# Substitutions in an antibody Fv against ribosomal protein eL31

The target is large ribosomal subunit protein eL31 from Candidatus Bathyarchaeota archaeon.

Target sequence: MSESNEILLSINLTRVKNVPVPDRREVAIRKIREKASKMFKGKNVIISNELNDYIHSNPRRILKGCLKIKAIVEEDEVLLKLP

Starting Fv: VH: EVQLVESGGGLVQPGGSLRLSCAASGFKVNDRRIHWVRQAPGKGLEWVASIFPYKGKTSYADSVKGRFTISADTSKNTAYLQMNSLRAEDTAVYYCARLAPGGIKVPGGTLPGFSYWGQGTLVTVSS VL: DIQMTQSPSSLSASVGDRVTITCRASQSIDDRLAWYQQKPGKAPKLLIYSASTLQSGVPSRFSGSRSGTDFTLTISSLQPEDFATYYCQQLRNGIATFGQGTKVEIK

Predicted complex (target, then binder):
Amino acid sequence: MSESNEILLSINLTRVKNVPVPDRREVAIRKIREKASKMFKGKNVIISNELNDYIHSNPRRILKGCLKIKAIVEEDEVLLKLP
Amino acid sequence: EVQLVESGGGLVQPGGSLRLSCAASGFKVNDRRIHWVRQAPGKGLEWVASIFPYKGKTSYADSVKGRFTISADTSKNTAYLQMNSLRAEDTAVYYCARLAPGGIKVPGGTLPGFSYWGQGTLVTVSS
Amino acid sequence: DIQMTQSPSSLSASVGDRVTITCRASQSIDDRLAWYQQKPGKAPKLLIYSASTLQSGVPSRFSGSRSGTDFTLTISSLQPEDFATYYCQQLRNGIATFGQGTKVEIK
């Protein structure tokens, strides 16, 4: 689906390599939420199940560079999804 | 392109039931809040209900609480308004509507308006 | 609950007149207010959102402003196609409220 004004985020997760392996997925989720909270002040950040599953299933791939995330902005929420 | 198409309107007796559909194309209904807005003949716009299907979050106007139920079926990309215990004052054209995409450039209290509306479907509640 | 009080309920004006319609919110809604135009038999059309931002494709004679909880829609030079009913609307926490509407009639 294409809509004008869909927002693509790029989040650098390379510093997560400095975190003990058991904690990396939770720290990655936290960094994503923090970035979105700063960009979309006043909105509840929702991480989609597919994005959450991607992070949990691909720990090595998410640490190799910036992660691309699609943001869907509503009046009081922002939903984060894979592109 | 984004499109919304309402269906399911018709004539119904007081106390009866009707289910309206809002078929969406050009976006995933699971990802967006869908609103129902109605307009009685010769009257103003009245918001009825909304759903954010991703979280299952619903809201209702006081005038319809307990009688109307909004829902969504993501496999059919369709929102529904189940209307029970209908009254004459529920007679209206029912529209579904969605906000324009939001943006970053106007943060804070910014609200895109309802830029997507369906054509409306008429519900008449009469003996 | 947020209530929107719109005035006037109707007005008559001549082509070329400056027309002003107001909405008052019962509590602060920041700039979260939209204005709509509706012609008979049609769905509402968005004119202005975020109190003062003009929707794409809307003529520049339309403008919106805010002072506290008072919001104003202005048509700087009324045209024959501006005969319609106008509504203000707020939306917060998934709950919307429309003003009662203002019917603009051309003399």

All structures and binding changes here are computational predictions, not experimental observations.

## The first two heavy-chain loops and CDR-L3

The starting Fv is the first template; its residues carry H: or L: and are numbered sequentially along each chain, while target residues have no prefix. For the H:Tyr54→Ser variant, predicted binding strength shrinks. The tyrosine lies against Ile46, Ser48 and Leu79 and hydrogen-bonds to the Asn49 backbone. Serine is probably too small to cover this patch, though the variant cannot be placed reliably.

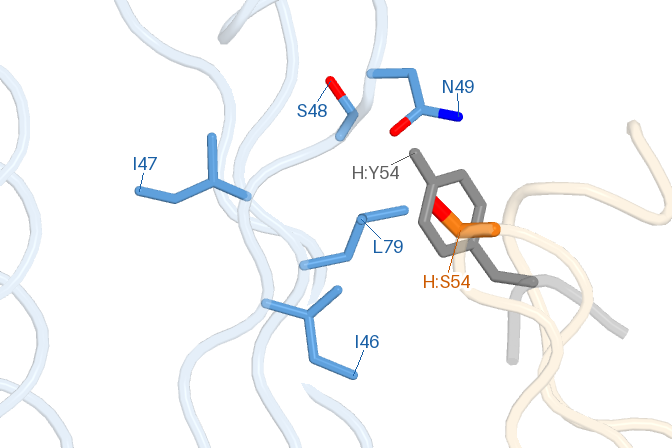
H:Tyr54→Ser near Ile46, Ser48, Asn49 and Leu79, with the old side chain gray, the new one orange and target residues blue. These views use one predicted model apiece and draw its polar contacts as dashes; the text counts only contacts that most of the models share.

The H:Asp31→Ser variant is modelled as a worse binder than the template. Aspartate touches Ile72, Leu79 and Lys81 and forms a salt bridge with that lysine. Neutral serine keeps only Ile72, and H:Tyr54 also loses its hold on Ile46 and Asn49.

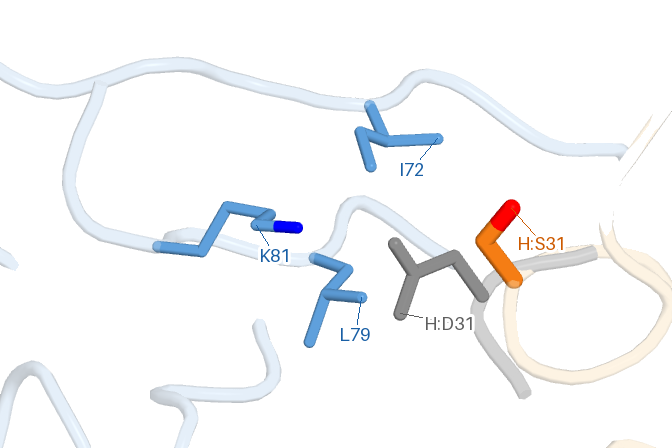
H:Asp31→Ser beside Ile72, Leu79 and Lys81.

If you make H:Arg32→His, H:Pro101→Gln and L:Gly94→Leu together, predicted binding drops sharply. In the template, H:Arg32 pairs with Glu3 and Glu74, H:Pro101 rests on Ser4, and the L:Gly94 backbone hydrogen-bonds to Glu75. No dependable structure emerges, and the loss cannot be assigned to one substitution.

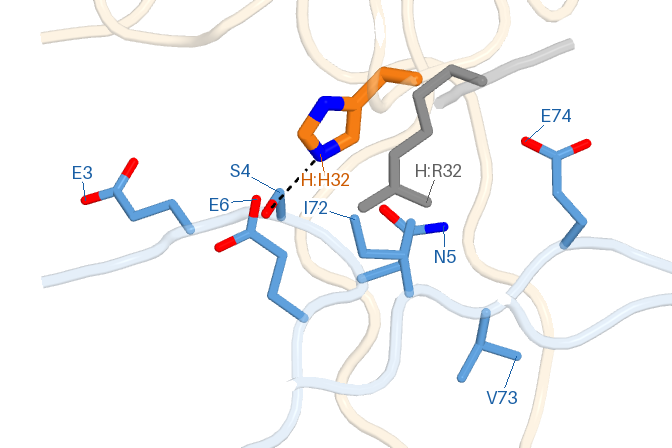
H:Arg32→His among Glu3, Ile72, Val73 and Glu74.

The expectation for L:Gly94→Phe alone is much weaker binding. The variant's position on the target is uncertain, but a bulky ring may not fit where glycine brings its backbone up to Glu75.

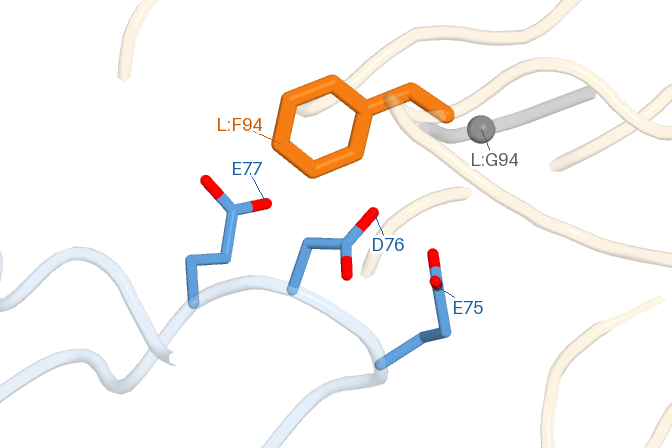
L:Gly94→Phe beside Glu75, Asp76 and Glu77.

Adding H:Asp31→Phe, H:His35→Val and H:Tyr54→Asn is predicted to make binding far weaker. This removes both the charge that pairs with Lys81 and the ring covering Ile46 and Leu79; H:His35 has no stable target contact to lose. The new contacts cannot be trusted, and the three effects cannot be separated.

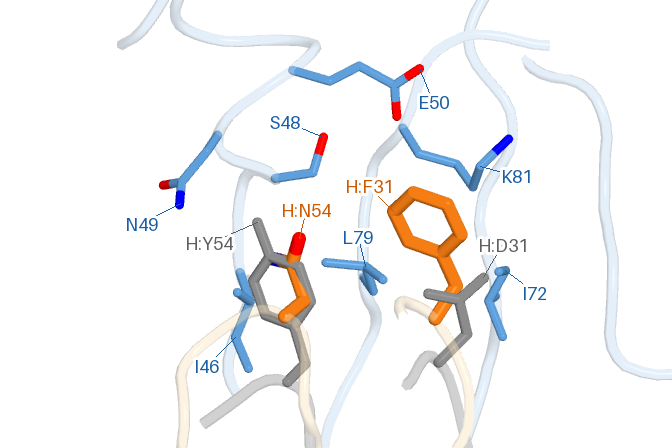
H:Asp31→Phe and H:Tyr54→Asn near Ile46, Ile72, Leu79 and Lys81.

Against the template, L:Gly94→Lys is predicted to leave the Fv a poorer binder. Lysine touches Asp76 without forming a salt bridge, and its backbone hydrogen bond moves there from Glu75. L:Arg32 and L:Asn93 lose their own hydrogen bonds to this acidic loop, suggesting that a long side chain disturbs the fit despite its complementary charge.

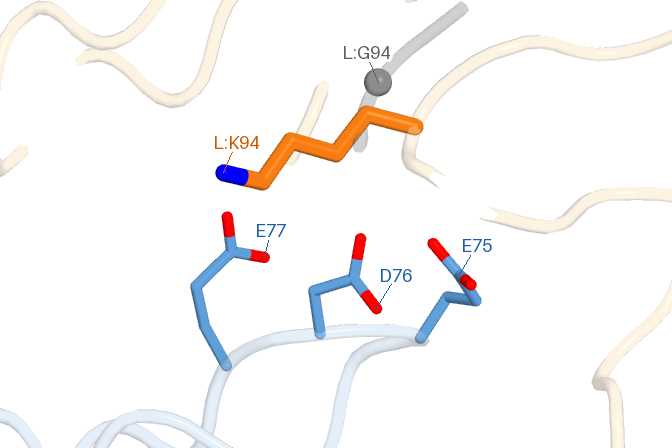
L:Gly94→Lys beside Glu75, Asp76 and Glu77.

## The hydrophobic patch and the acidic loop

For the H:Ile104→Phe variant, computed binding strength stays about the same. Both side chains meet Ile7, Met39 and Phe40, so this patch seems to accept either hydrophobic shape. The starting Fv remains the template.

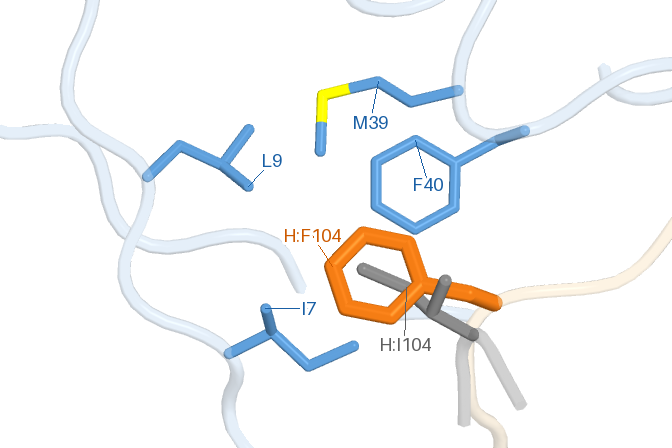
H:Ile104→Phe near Ile7, Met39 and Phe40.

The L:Leu91→Arg variant is modelled as a better binder than the template. Leucine merely lies against Glu75, whereas arginine adds a salt bridge, a likely source of the gain. The Fv also shifts: H:Pro107 reaches Phe40 and the H:Gly109 backbone bonds to Lys43, while H:Ile104 leaves Ile7. This variant becomes the template.

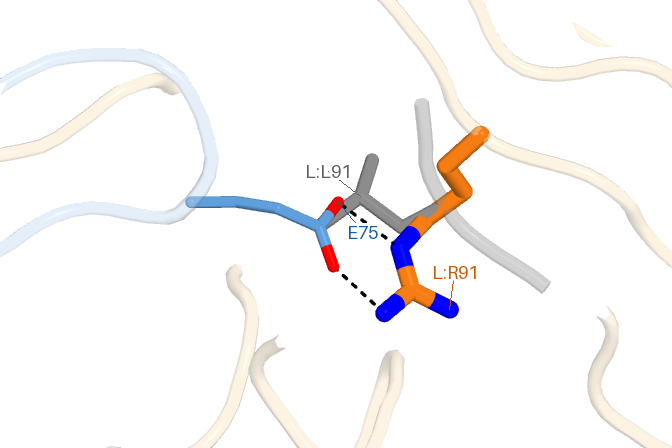
L:Leu91→Arg beside Glu75.

If you make H:Arg33→Leu, H:Tyr116→Ala and L:Arg32→Tyr, predicted binding falls steeply. Salt bridges from H:Arg33 to Glu77 and from L:Arg32 to Asp76 disappear as the Fv moves. The leucine offers only a backbone hydrogen bond to Glu74, and position H:116 has no stable contact either way. Losing positive charge around the acidic loop is a plausible cause, although no substitution is isolated.

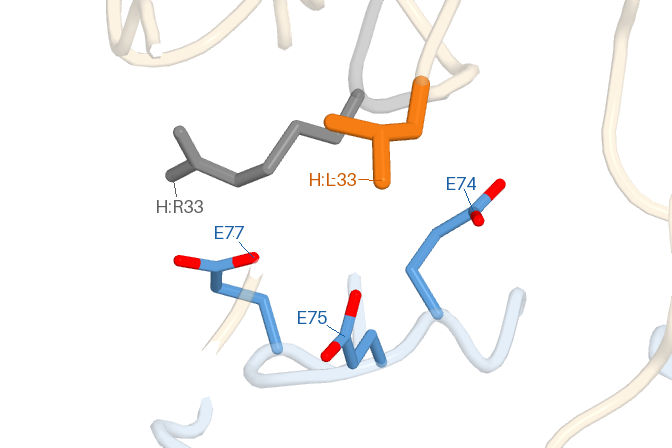
H:Arg33→Leu beside Glu74, Glu75 and Glu77.

## CDR-H3 and the target's N-terminal segment

H:Gly113→Val is expected to strengthen binding. Glycine makes no lasting contact and valine only grazes Ser4 and Asn5, which hardly explains the gain. The benefit may come from the accompanying repositioning, in which H:Asp31 settles against Leu79 and Lys81 and H:Arg32 bonds to the Ser4 backbone, although some other contacts lapse. The valine joins L:Arg91 in the template.

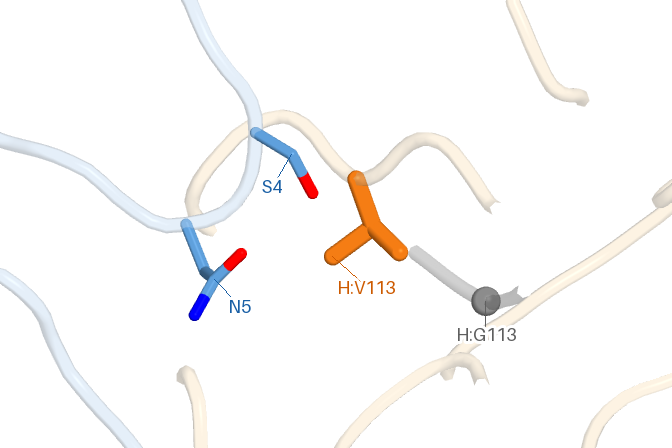
H:Gly113→Val near Ser4 and Asn5, with the old binder laid onto the new pose.

Adding H:Leu111→Val should make little difference to predicted binding. The shorter side chain keeps Asn5 and Ile7 but no longer reaches Val73. New contacts from H:Arg32 to Glu3 and from H:Ile104 to Asn5 may compensate. The template keeps leucine.

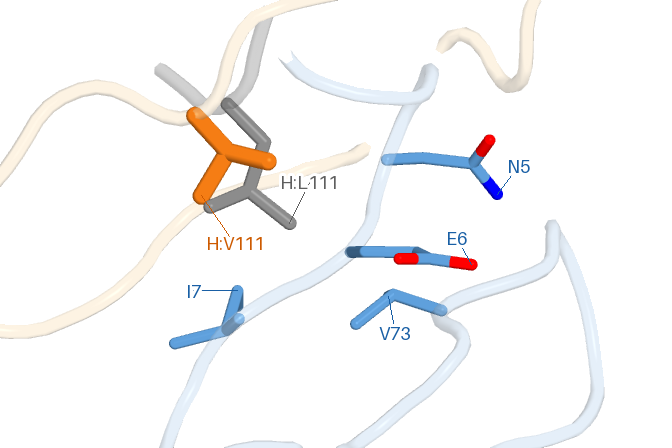
H:Leu111→Val near Asn5, Ile7 and Val73.

Against the template, H:Arg98→Gly is predicted to leave a far poorer binder. Arginine forms a salt bridge with Glu3, which glycine cannot replace. The Fv shifts, and H:Arg32 and H:Pro101 lose contacts with Ser4 and Asn5 respectively, so the bridge probably helps anchor this whole segment.

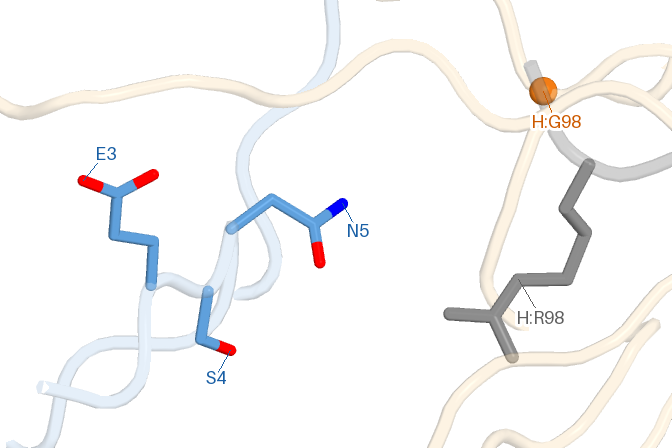
H:Arg98→Gly near Glu3, Ser4 and Asn5.

For the H:Phe114→Tyr variant, modelled binding strength declines. Phenylalanine sits against Glu3 and Ser4; tyrosine keeps Ser4, but its backbone hydrogen bond moves from Ser4 to Asn5. Hydrogen bonds from H:Pro112 to Asn5 and from H:Tyr116 to Glu3 also vanish, as though the added hydroxyl nudges the segment out of alignment.

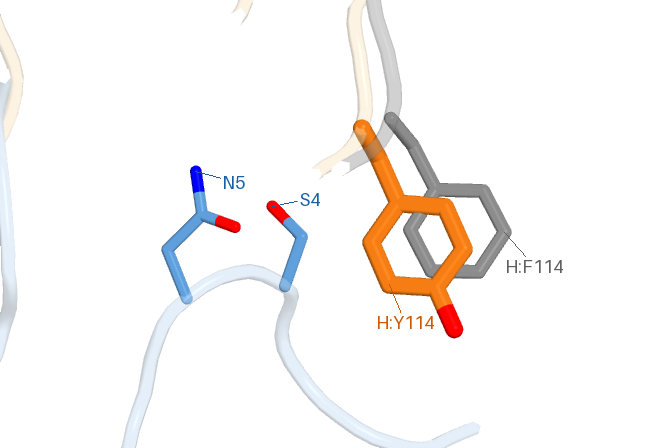
H:Phe114→Tyr near Ser4 and Asn5, with the old binder laid onto the new pose.

## Between the acidic loop and the N-terminal segment

The variant combining H:Arg33→Lys, H:Phe114→Met and L:Gly94→Ser is computed to bind better than the template. Where arginine pairs only with Glu77, lysine bridges Glu75 and Glu77, and its backbone bonds to Glu74. Methionine gives up Glu3 but preserves the contacts with Ser4. Serine trades glycine's backbone bond to Glu75 for a hydrogen bond to Asp76, and may be small enough to fit where larger residues seemingly cannot. None can be credited alone, and all three enter the template.

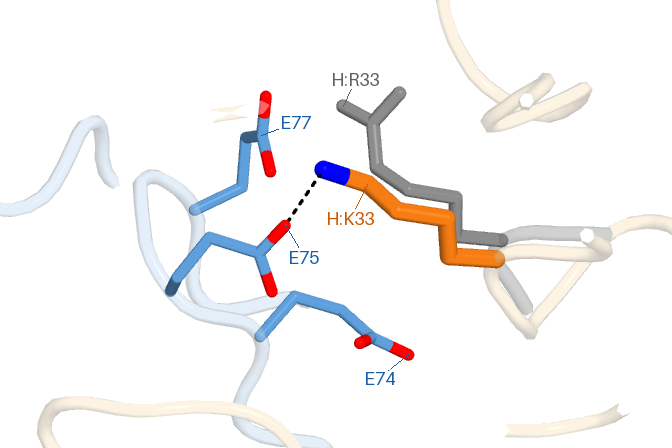
H:Arg33→Lys beside Glu74, Glu75 and Glu77.

If you make H:Pro101→His, predicted binding goes down greatly. Proline rests against Asn5 and Glu74, while histidine hydrogen-bonds to Asn5 but leaves Glu74. Contacts also disappear between H:Lys33 and Glu75, H:Phe52 and Leu79, and H:Gly103 and Lys43. Proline's compact, rigid ring may hold CDR-H3 in a shape worth more than the new bond.

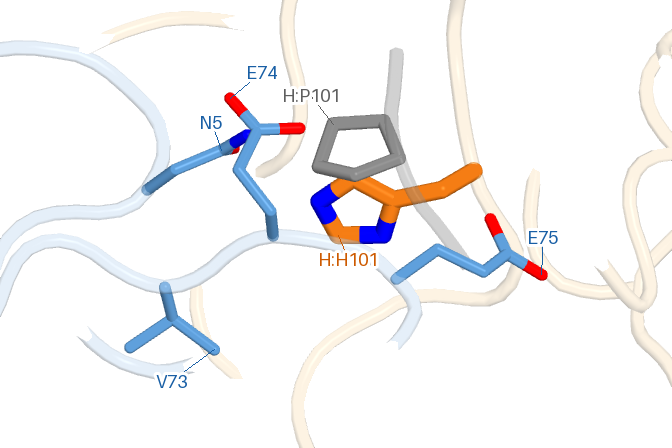
H:Pro101→His near Asn5, Val73, Glu74 and Glu75.

Together, H:Pro101→Gly, L:Asp30→Ser and L:Arg91→Lys are expected to weaken binding. Lysine preserves the Glu75 salt bridge, and position L:30 makes no stable contact before or after. Glycine loses proline's contacts, and although the nearby backbone gains bonds to Asn5, H:Arg32 and H:Lys33 lose bonds to Asn5 and Glu74 respectively. A looser CDR-H3 could be responsible, but the effects are confounded.

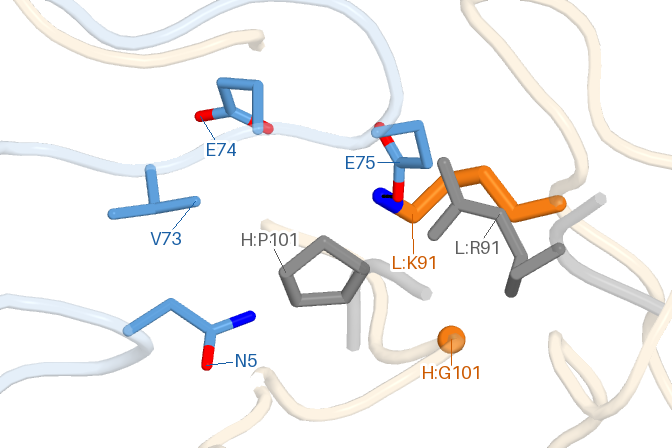
H:Pro101→Gly and L:Arg91→Lys near Asn5, Glu74 and Glu75.

Adding H:Arg32→Asp is predicted to make binding much weaker. In this template the arginine forms salt bridges with Glu3 and Glu6, hydrogen-bonds to Asn5 and the Ser4 backbone, and leans on Ile72. The variant has no reliable placement, but a short, negative aspartate would probably lose that reach and repel both glutamates.

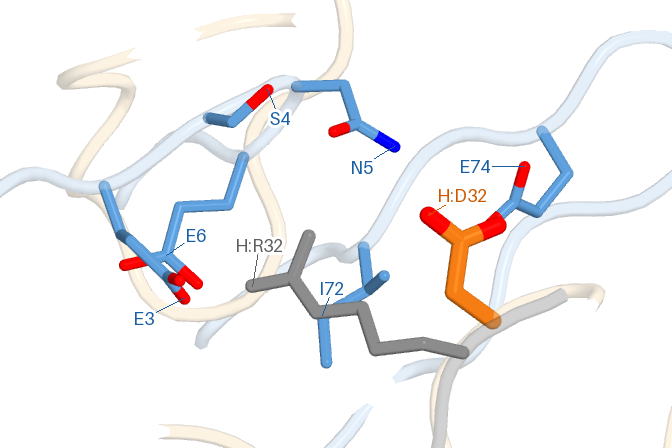
H:Arg32→Asp near Glu3, Ser4, Asn5, Glu6 and Ile72, with the variant laid onto the earlier design's pose.

## The whole interface

The best design carries L:Leu91→Arg, H:Gly113→Val, H:Arg33→Lys, H:Phe114→Met and L:Gly94→Ser. It is predicted to bind far better than the starting Fv, with a confidently modelled interface.

Final Fv: VH: EVQLVESGGGLVQPGGSLRLSCAASGFKVNDRKIHWVRQAPGKGLEWVASIFPYKGKTSYADSVKGRFTISADTSKNTAYLQMNSLRAEDTAVYYCARLAPGGIKVPGGTLPVMSYWGQGTLVTVSS VL: DIQMTQSPSSLSASVGDRVTITCRASQSIDDRLAWYQQKPGKAPKLLIYSASTLQSGVPSRFSGSRSGTDFTLTISSLQPEDFATYYCQQRRNSIATFGQGTKVEIK

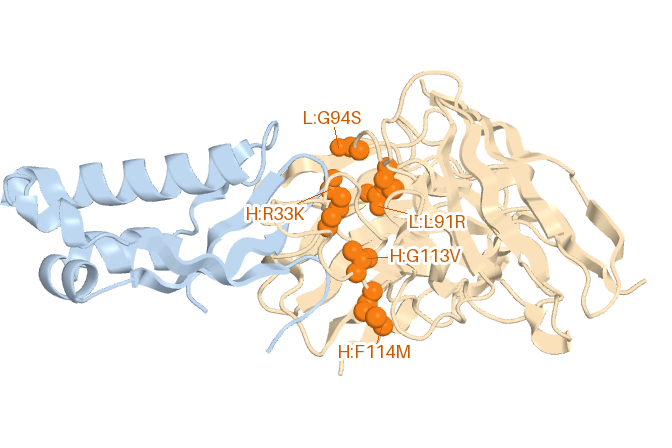
The final complex, with the target pale blue, the binder pale orange and side chains that differ from the start as orange spheres.

The predictions favor positive side chains facing the target's two acidic stretches: H:Arg32 and H:Arg98 at the N-terminal segment, and H:Lys33 and L:Arg91 around Glu75. Opposite Lys81 the preferred charge reverses, with H:Asp31 supplying the partner. They also favor aromatic cover from H:Phe52 and H:Tyr54 over Ile46 and Leu79, and a CDR-H3 with proline at H:101 and valine at H:113. Positions H:104 and H:111 tolerate the hydrophobic alternatives tried, while methionine at H:114 and serine at L:94 are supported only in combination with H:Lys33.

The changes to avoid, by these predictions, are removing or reversing the paired charges, shrinking H:Tyr54, replacing H:Pro101, placing tyrosine at H:114 and crowding the acidic loop with a large residue at L:94.